Variants of a minibinder against YhbY

The target was the ribosome assembly RNA-binding protein YhbY from Gammaproteobacteria.

Target sequence: MNDRQKRHLRGLAHALKPVVMIGNKGLTDTVLAEIDTALAHHELIKVKLSGADKATKQVFLDKITHQHHAVLINIVGHTAILYRPADDPKIILPR

Starting minibinder sequence: MSEKEREKARQAAIDMELIGFLLERMKKGAEAGDLETFVKSLGLLWLLIARIAKRSGDKKLLAFAYYLKREWRKYHAIYMKLKAQ

Co-folded model of the target and the binder:
Amino acid sequence: MNDRQKRHLRGLAHALKPVVMIGNKGLTDTVLAEIDTALAHHELIKVKLSGADKATKQVFLDKITHQHHAVLINIVGHTAILYRPADDPKIILPR
Amino acid sequence: MSEKEREKARQAAIDMELIGFLLERMKKGAEAGDLETFVKSLGLLWLLIARIAKRSGDKKLLAFAYYLKREWRKYHAIYMKLKAQ
Repeated sequence: MNDRQKRHLRGLAHALKPVVMIGNKGLTDTVLAEIDTALAHHELIKVKLSGADKATKQVFLDKITHQHHAVLINIVGHTAILYRPADDPKIILPR
Repeated sequence: MSEKEREKARQAAIDMELIGFLLERMKKGAEAGDLETFVKSLGLLWLLIARIAKRSGDKKLLAFAYYLKREWRKYHAIYMKLKAQ
């Protein structure tokens, strides 16, 4: 994914609210499933990582992106922006 | 068990799960000859171990984290040279 595409997605994400929260129980199977469902429905989502230190947040995001084949677009404070296009994409990326 | 003890147990369970995940990814990366995956996972592992060591005050574990950092630097340099070719 090139920088123009990431910038476009960051712009679209600006108005979004987090749809999934990673709480004090961490990245459970339930939370992973919620993230997968949210990506399938919305393609571009925000995930809140409240309560985790920096090292833990980095590993959570690495696990999510690897397991769900998602792209980490940006981290703003305690919120991560994730993207996964559908087979028939709703979001059209610039070339 | 107190709430403080429950929080500590939850954090330890998260720590162990993430360590296991990173070790498995490192193993798979090494077996596949995927240096990028190996180096990335090793980098995350040393950071996580250092954080756990600092939380617990465990000086031996902190020394181990710095050993992992030294190994990461070595493989990261190799990866960067190969990527530049």

All structures and binding outcomes described here were computed, and none was measured experimentally.

With L47V, the binder's affinity was predicted to fall below that of the starting design. Leu47, on the binder's second helix, had only grazed the target's Ala55 and Gln58, and the valine variant could not be placed reliably on the target. Such light contact did not explain the loss, although valine's poorer fit to a helix may have contributed.

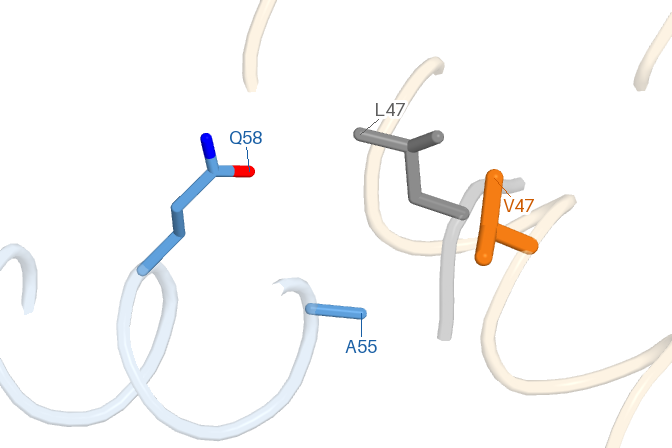
L47V beside target Ala55 and Gln58, with the old side chain in gray, the new one in orange and the target's residues in blue. Only one of the repeated predictions is pictured each time, with dashes for its possible hydrogen bonds; a bond that most other predictions lack is treated as absent in the text.

The R25S variant was expected to bind far more weakly than the starting design. Arg25, on the binder's first helix, had formed a salt bridge with target Asp62 and rested against target His66. With serine, the binding arrangement became uncertain. A short, uncharged side chain could probably replace neither interaction.

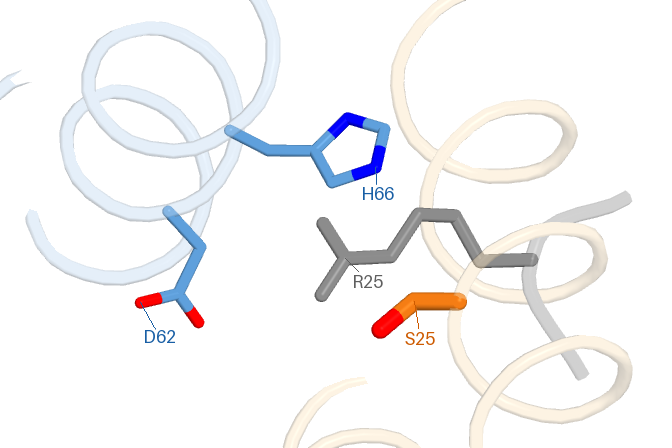
R25S shown with target Asp62 and His66.

Next came R25N, which greatly worsened predicted binding and left no dependable model of the complex. Asparagine offered a hydrogen-bonding amide but lacked arginine's length and charge. Together with the serine result, this suggested that polarity alone was not enough opposite the target's Asp62 and His66.

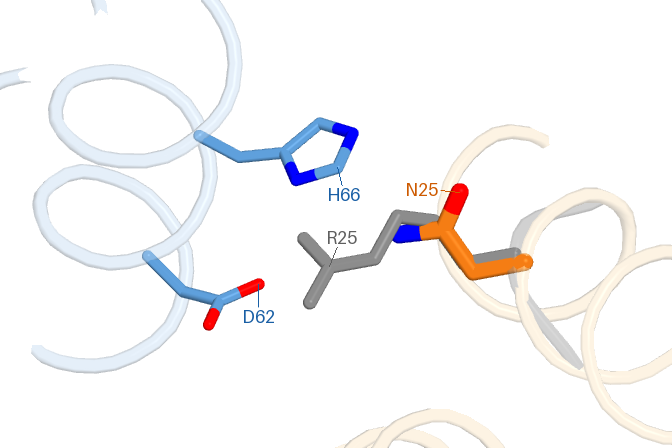
R25N shown with target Asp62 and His66.

The prediction for L18Y marked it as strongly affinity-reducing. Leu18, on the binder's first helix, had nestled against Val59 and Phe60, a hydrophobic patch on a target helix. The variant had no well-defined placement, plausibly because a larger, rigid ring tipped with a hydroxyl did not fit where leucine had.

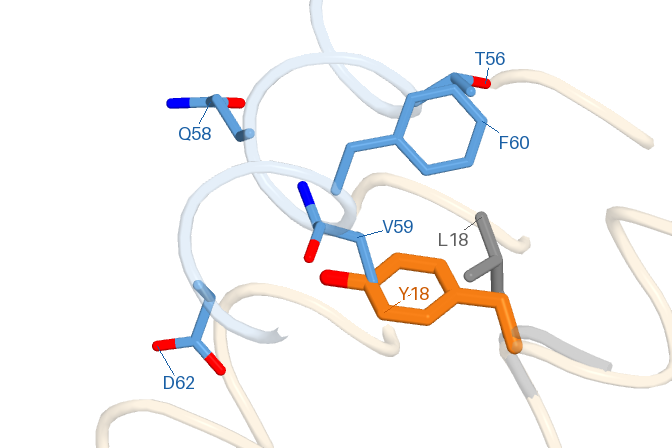
L18Y among target Thr56, Gln58, Val59, Phe60 and Asp62.

For L47R, the computed verdict was improved binding over the start, and this variant became the best design so far. Binder Arg47 only brushed the target's Ala55 and Gln58, just as leucine had, so the contacts did not account for the gain. A flexible, charged residue that favors helices may simply have suited the edge of the interface better than leucine or valine.

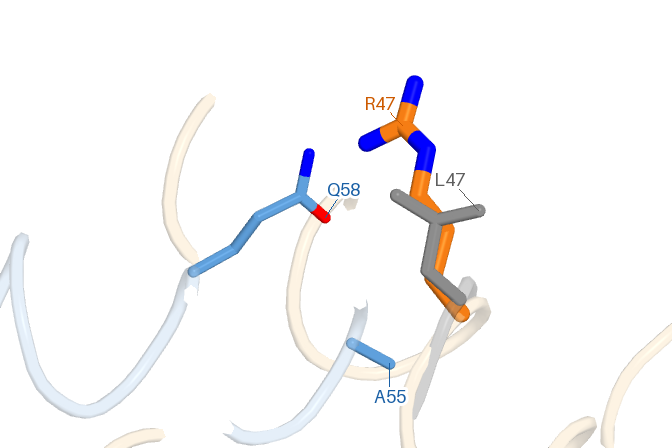
L47R beside target Ala55 and Gln58.

Introduced into the design carrying Arg47, F21I produced a large loss in predicted binding. The ring of Phe21, on the binder's first helix, had lain against the target's Val59 and Lys63, whereas isoleucine gave no reliable complex. Since isoleucine is also hydrophobic, the ring's reach and flat shape were the likelier requirements.

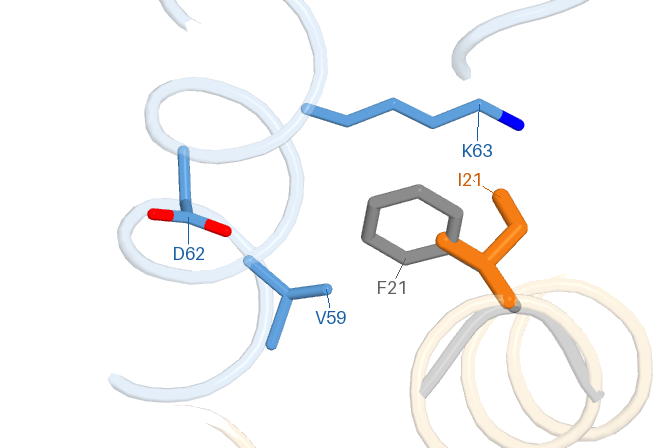
F21I shown with target Val59, Asp62 and Lys63.

When the binder carried I14Q, its predicted affinity rose, and the mutation joined L47R in the best design so far. Ile14, on the binder's first helix, had leaned on the target's Lys25, Gly26 and Phe60. Glutamine kept the Phe60 contact and hydrogen-bonded to the backbone of target Leu27, in a loop, where backbone groups are often free to accept a partner. Elsewhere, binder Phe21 gained packing against target Asp62 and His66, and binder Leu48 against target Val59. The benefit could have come from the hydrogen bond, these wider adjustments or both.

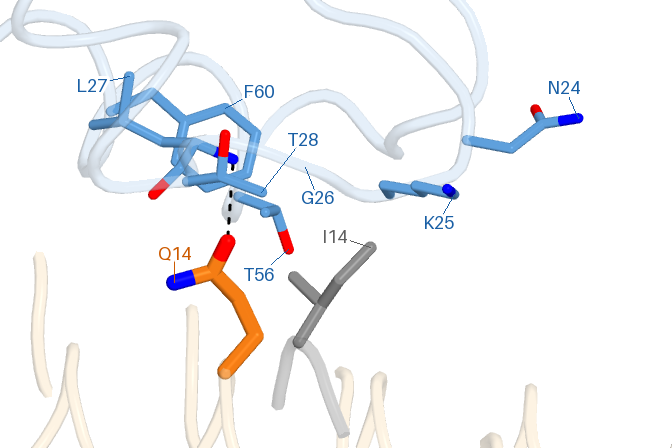
I14Q with target residues Asn24 through Thr28, Thr56 and Phe60.

Compared with that design, the R10I variant was expected to bind far more weakly. Binder Arg10 had made only glancing contact with target Lys25, and isoleucine did the same. The contacts left this large drop unexplained.

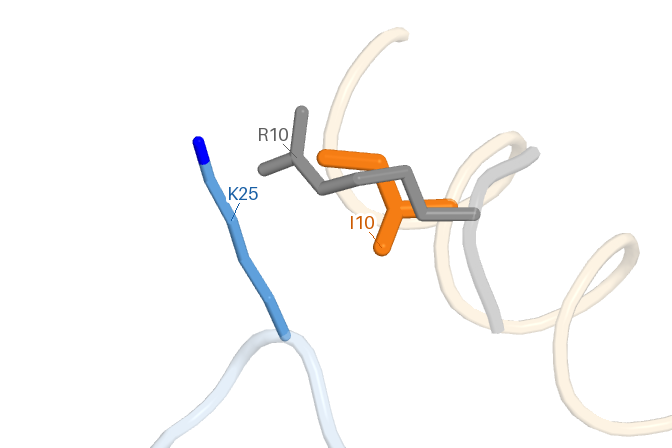
R10I beside target Lys25.

The next mutation, F21S, made modelled binding much worse. In the best design so far, binder Phe21 lay across the target's Asp62, Lys63 and His66. Serine probably offered too little surface to cover that stretch of helix, and no convincing bound arrangement emerged.

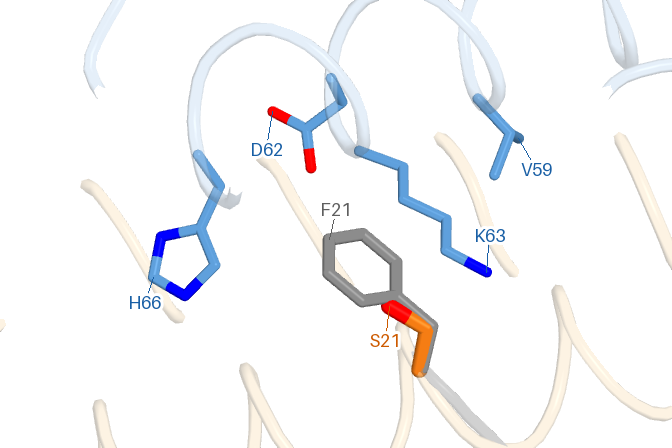
F21S shown with target Val59, Asp62, Lys63 and His66.

L48M was classed as sharply reducing predicted affinity. Leu48, on the binder's second helix, had sat against target Val59, but the methionine variant could not be positioned with confidence. The swap preserved hydrophobic character, so the loss hinted that leucine's compact, branched shape mattered.

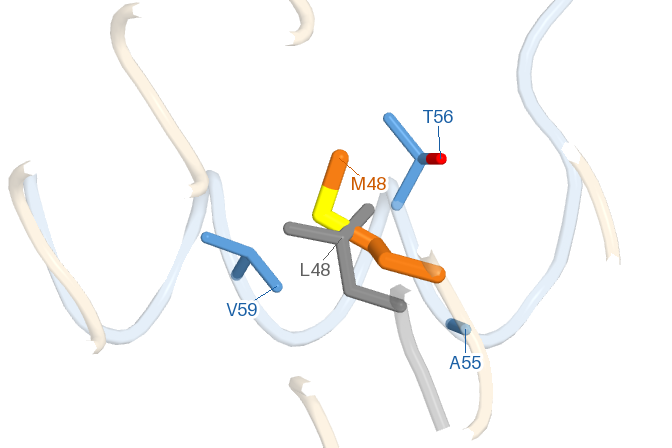
L48M near target Ala55, Thr56 and Val59.

For L48Q, the computed call was much weaker binding than in the best design so far. The mutation put a polar amide where binder Leu48 had met target Val59, whose side chain offers no hydrogen-bonding partner. That mismatch was a reasonable explanation, though the modelled complex was too uncertain to show it.

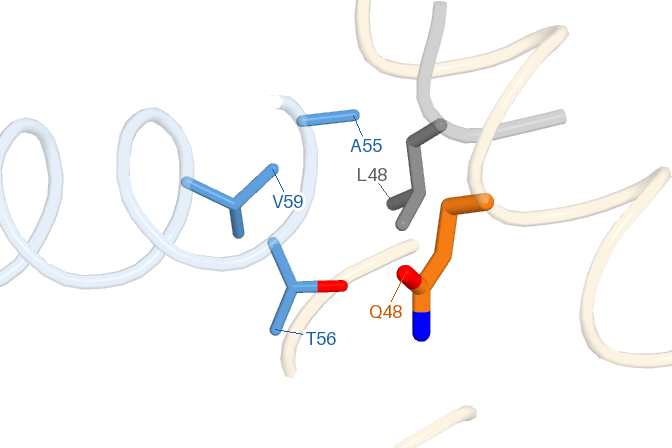
L48Q near target Ala55, Thr56 and Val59.

Placed in the best design so far, E17Y caused a steep loss in predicted binding, with no trustworthy placement on the target. Glu17, on the binder's first helix, had formed a salt bridge with target Lys63 while lying near the like charge of target Asp29. A neutral tyrosine would remove both attraction and repulsion. The salt bridge may have outweighed the repulsion, or the ring may have been hard to accommodate.

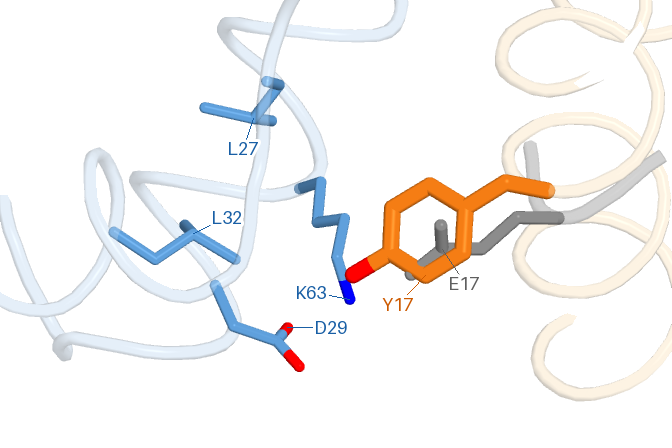
E17Y among target Leu27, Asp29, Leu32 and Lys63.

With L48W in the binder, affinity was predicted to fall a long way. Leucine's contact with target Val59 gave way to an unresolved binding arrangement, perhaps because the indole was too bulky. Alongside methionine and glutamine, tryptophan pointed to a position that depended on leucine's particular size and shape.

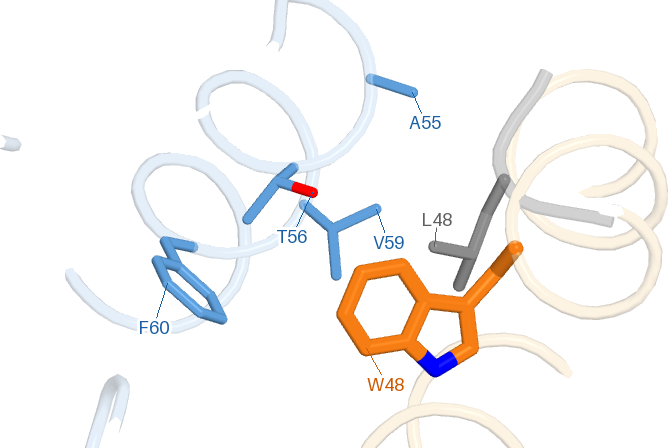
L48W near target Ala55, Thr56, Val59 and Phe60.

The F21Y variant was expected to bind more tightly than the best design so far, and the mutation was carried forward with I14Q/L47R. Binder Phe21 had covered the target's Asp62, Lys63 and His66. Tyrosine lay against target Val59, Asp62 and Lys63 and added hydrogen bonds to both the backbone and the side chain of Asp62. Unlike isoleucine or serine, it preserved the aromatic ring, and its hydroxyl probably helped by anchoring that ring to a polar part of the target helix.

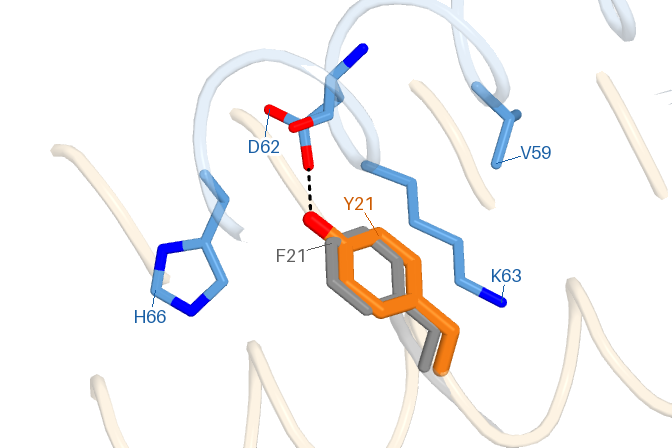
F21Y shown with target Val59, Asp62, Lys63 and His66.

Then came K40R, which left predicted binding about the same and was not kept. Lys40, on the binder's second helix, had formed a salt bridge with target Asp62, which arginine scarcely reached. The bridge may have been dispensable because the positive charge remained nearby and binder Tyr21 and Arg25 also engaged that aspartate.

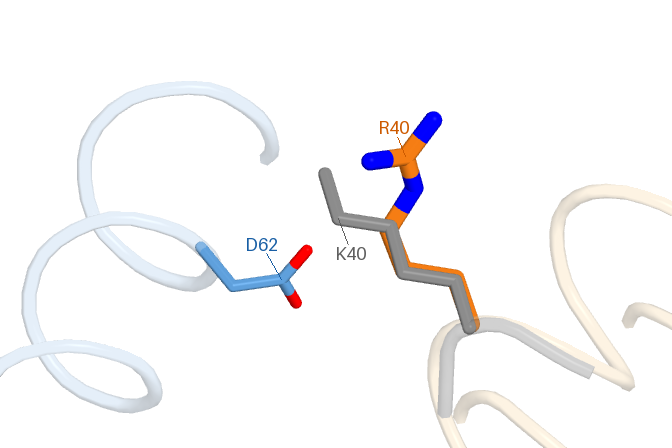
K40R beside target Asp62.

The prediction for R55H marked it as roughly affinity-neutral, so Arg55 stayed. This arginine on the binder's second helix had formed a salt bridge with Asp53 in a target loop, while histidine made no consistent contact. Meanwhile, binder Arg51 gained a hydrogen bond to target Thr56, and binder Glu17 was no longer close to target Asp29. Those shifts may have offset the missing bridge.

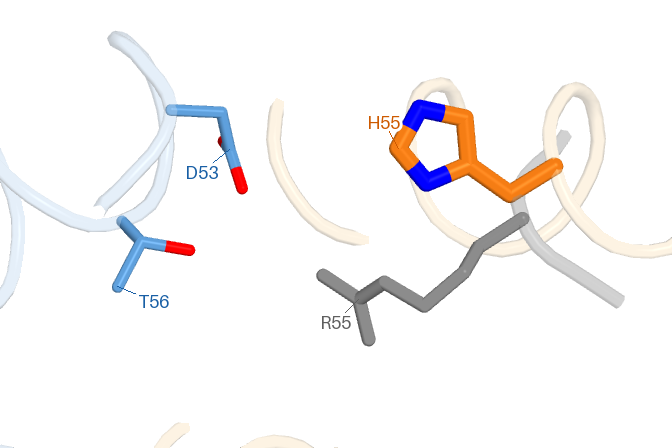
R55H shown with target Asp53 and Thr56.

For L22V, the computed verdict was weaker binding than in the best design so far. At this site on the binder's first helix, both leucine and valine touched target Val59. Binder Gln14 lost its packing against target Phe60, although binder Leu18 gained contact with target Thr56 and binder Glu17 no longer sat near target Asp29. The shorter side chain may have seated the helix less favorably, but these mixed changes did not single out a cause.

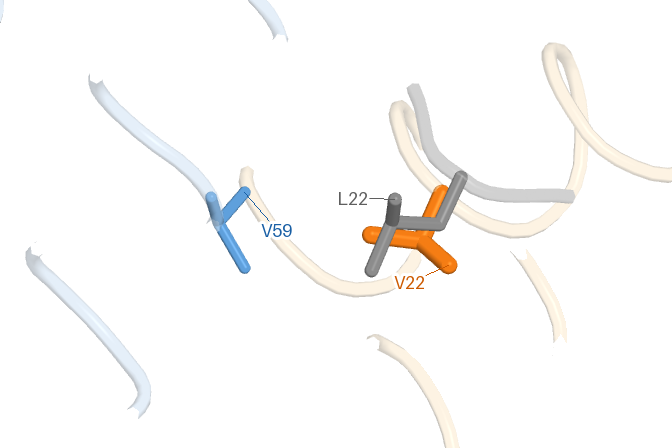
L22V beside target Val59.

Introduced into the best design so far, the reversion Q14I produced essentially no net change in predicted binding, and Gln14 was retained. Isoleucine gave up the hydrogen bond to the target's Leu27 backbone, kept contact with target Phe60 and regained packing against target Lys25 and Gly26. Binder Arg10 also came to rest on target Asn24, and the close approach of binder Glu17 to target Asp29 disappeared. Glutamine's earlier advantage was thus not evident with Tyr21 in the binder, suggesting that it depended on the surrounding design.

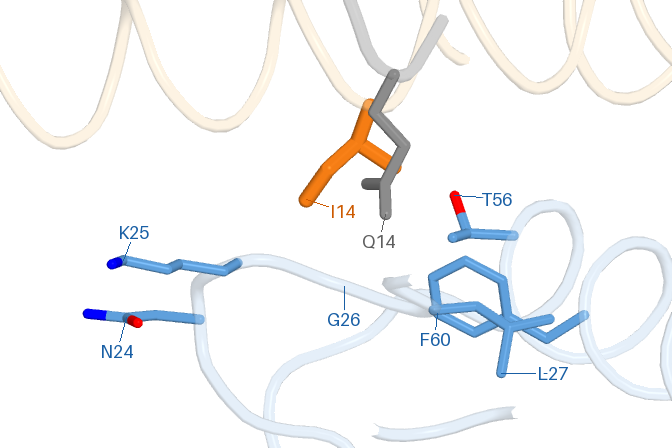
Q14I with target residues Asn24 through Leu27, Thr56 and Phe60.

When the binder carried L22Y, its predicted affinity fell sharply. Binder Leu22 had rested on target Val59, and the tyrosine variant yielded no credible bound structure. With valine also unfavorable, this position appeared to prefer an aliphatic side chain of leucine's length, and tyrosine was probably too large or too polar.

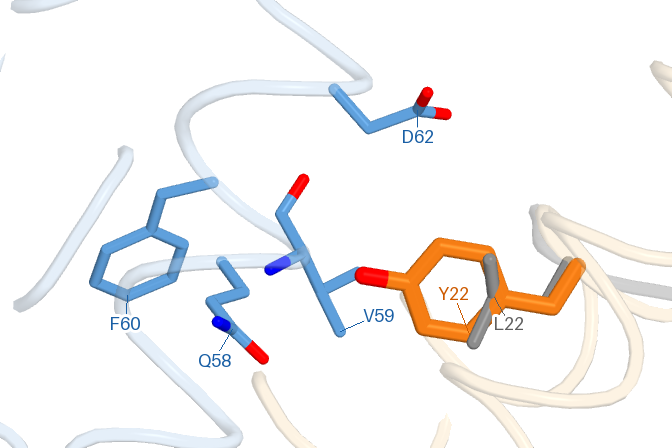
L22Y among target Gln58, Val59, Phe60 and Asp62.

The best design overall carried I14Q/F21Y/L47R. It was predicted to bind far better than the start, and its interface was modelled with confidence.

Final sequence: MSEKEREKARQAAQDMELIGYLLERMKKGAEAGDLETFVKSLGLLWRLIARIAKRSGDKKLLAFAYYLKREWRKYHAIYMKLKAQ

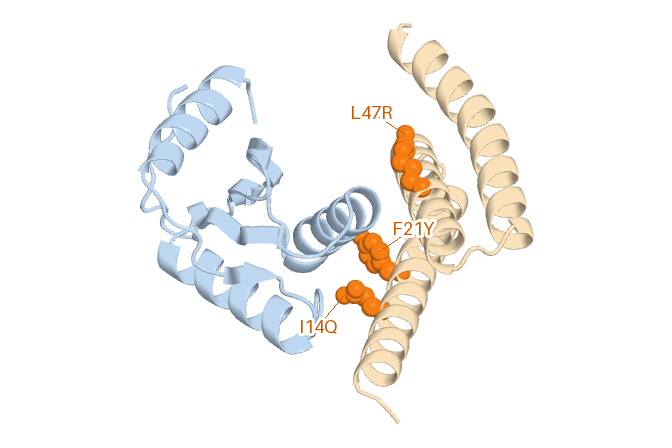
The whole final complex, with the target in pale blue, the binder in pale orange and the side chains changed by I14Q/F21Y/L47R as orange spheres.

Taken together, the predictions favored a binder that covered the target's Val59 and Phe60 with closely fitted hydrophobic side chains. Leucine was preferred at binder positions 18, 22 and 48 over every replacement tried. Binder position 21 called for an aromatic ring, best supplied by tyrosine with its hydrogen bonds to target Asp62. Around this core, the predictions favored complementary charges, especially binder Glu17 opposite target Lys63 and binder Arg25 opposite target Asp62 and His66. Binder Leu44 lay against target Gln58 and Asp62, and binder Arg51 paired with target Asp53, but neither was varied.

At the binder's periphery, the predictions favored arginine at positions 10 and 47, for reasons the contacts did not reveal. With Tyr21 present, they tolerated glutamine or isoleucine at 14, lysine or arginine at 40, and arginine or histidine at 55. The binder changes they argued against were bulky aromatics at 18, 22 or 48, methionine or glutamine at 48, valine at 22 or 47, loss of the ring at 21, and the uncharged replacements tried at 10, 17 and 25.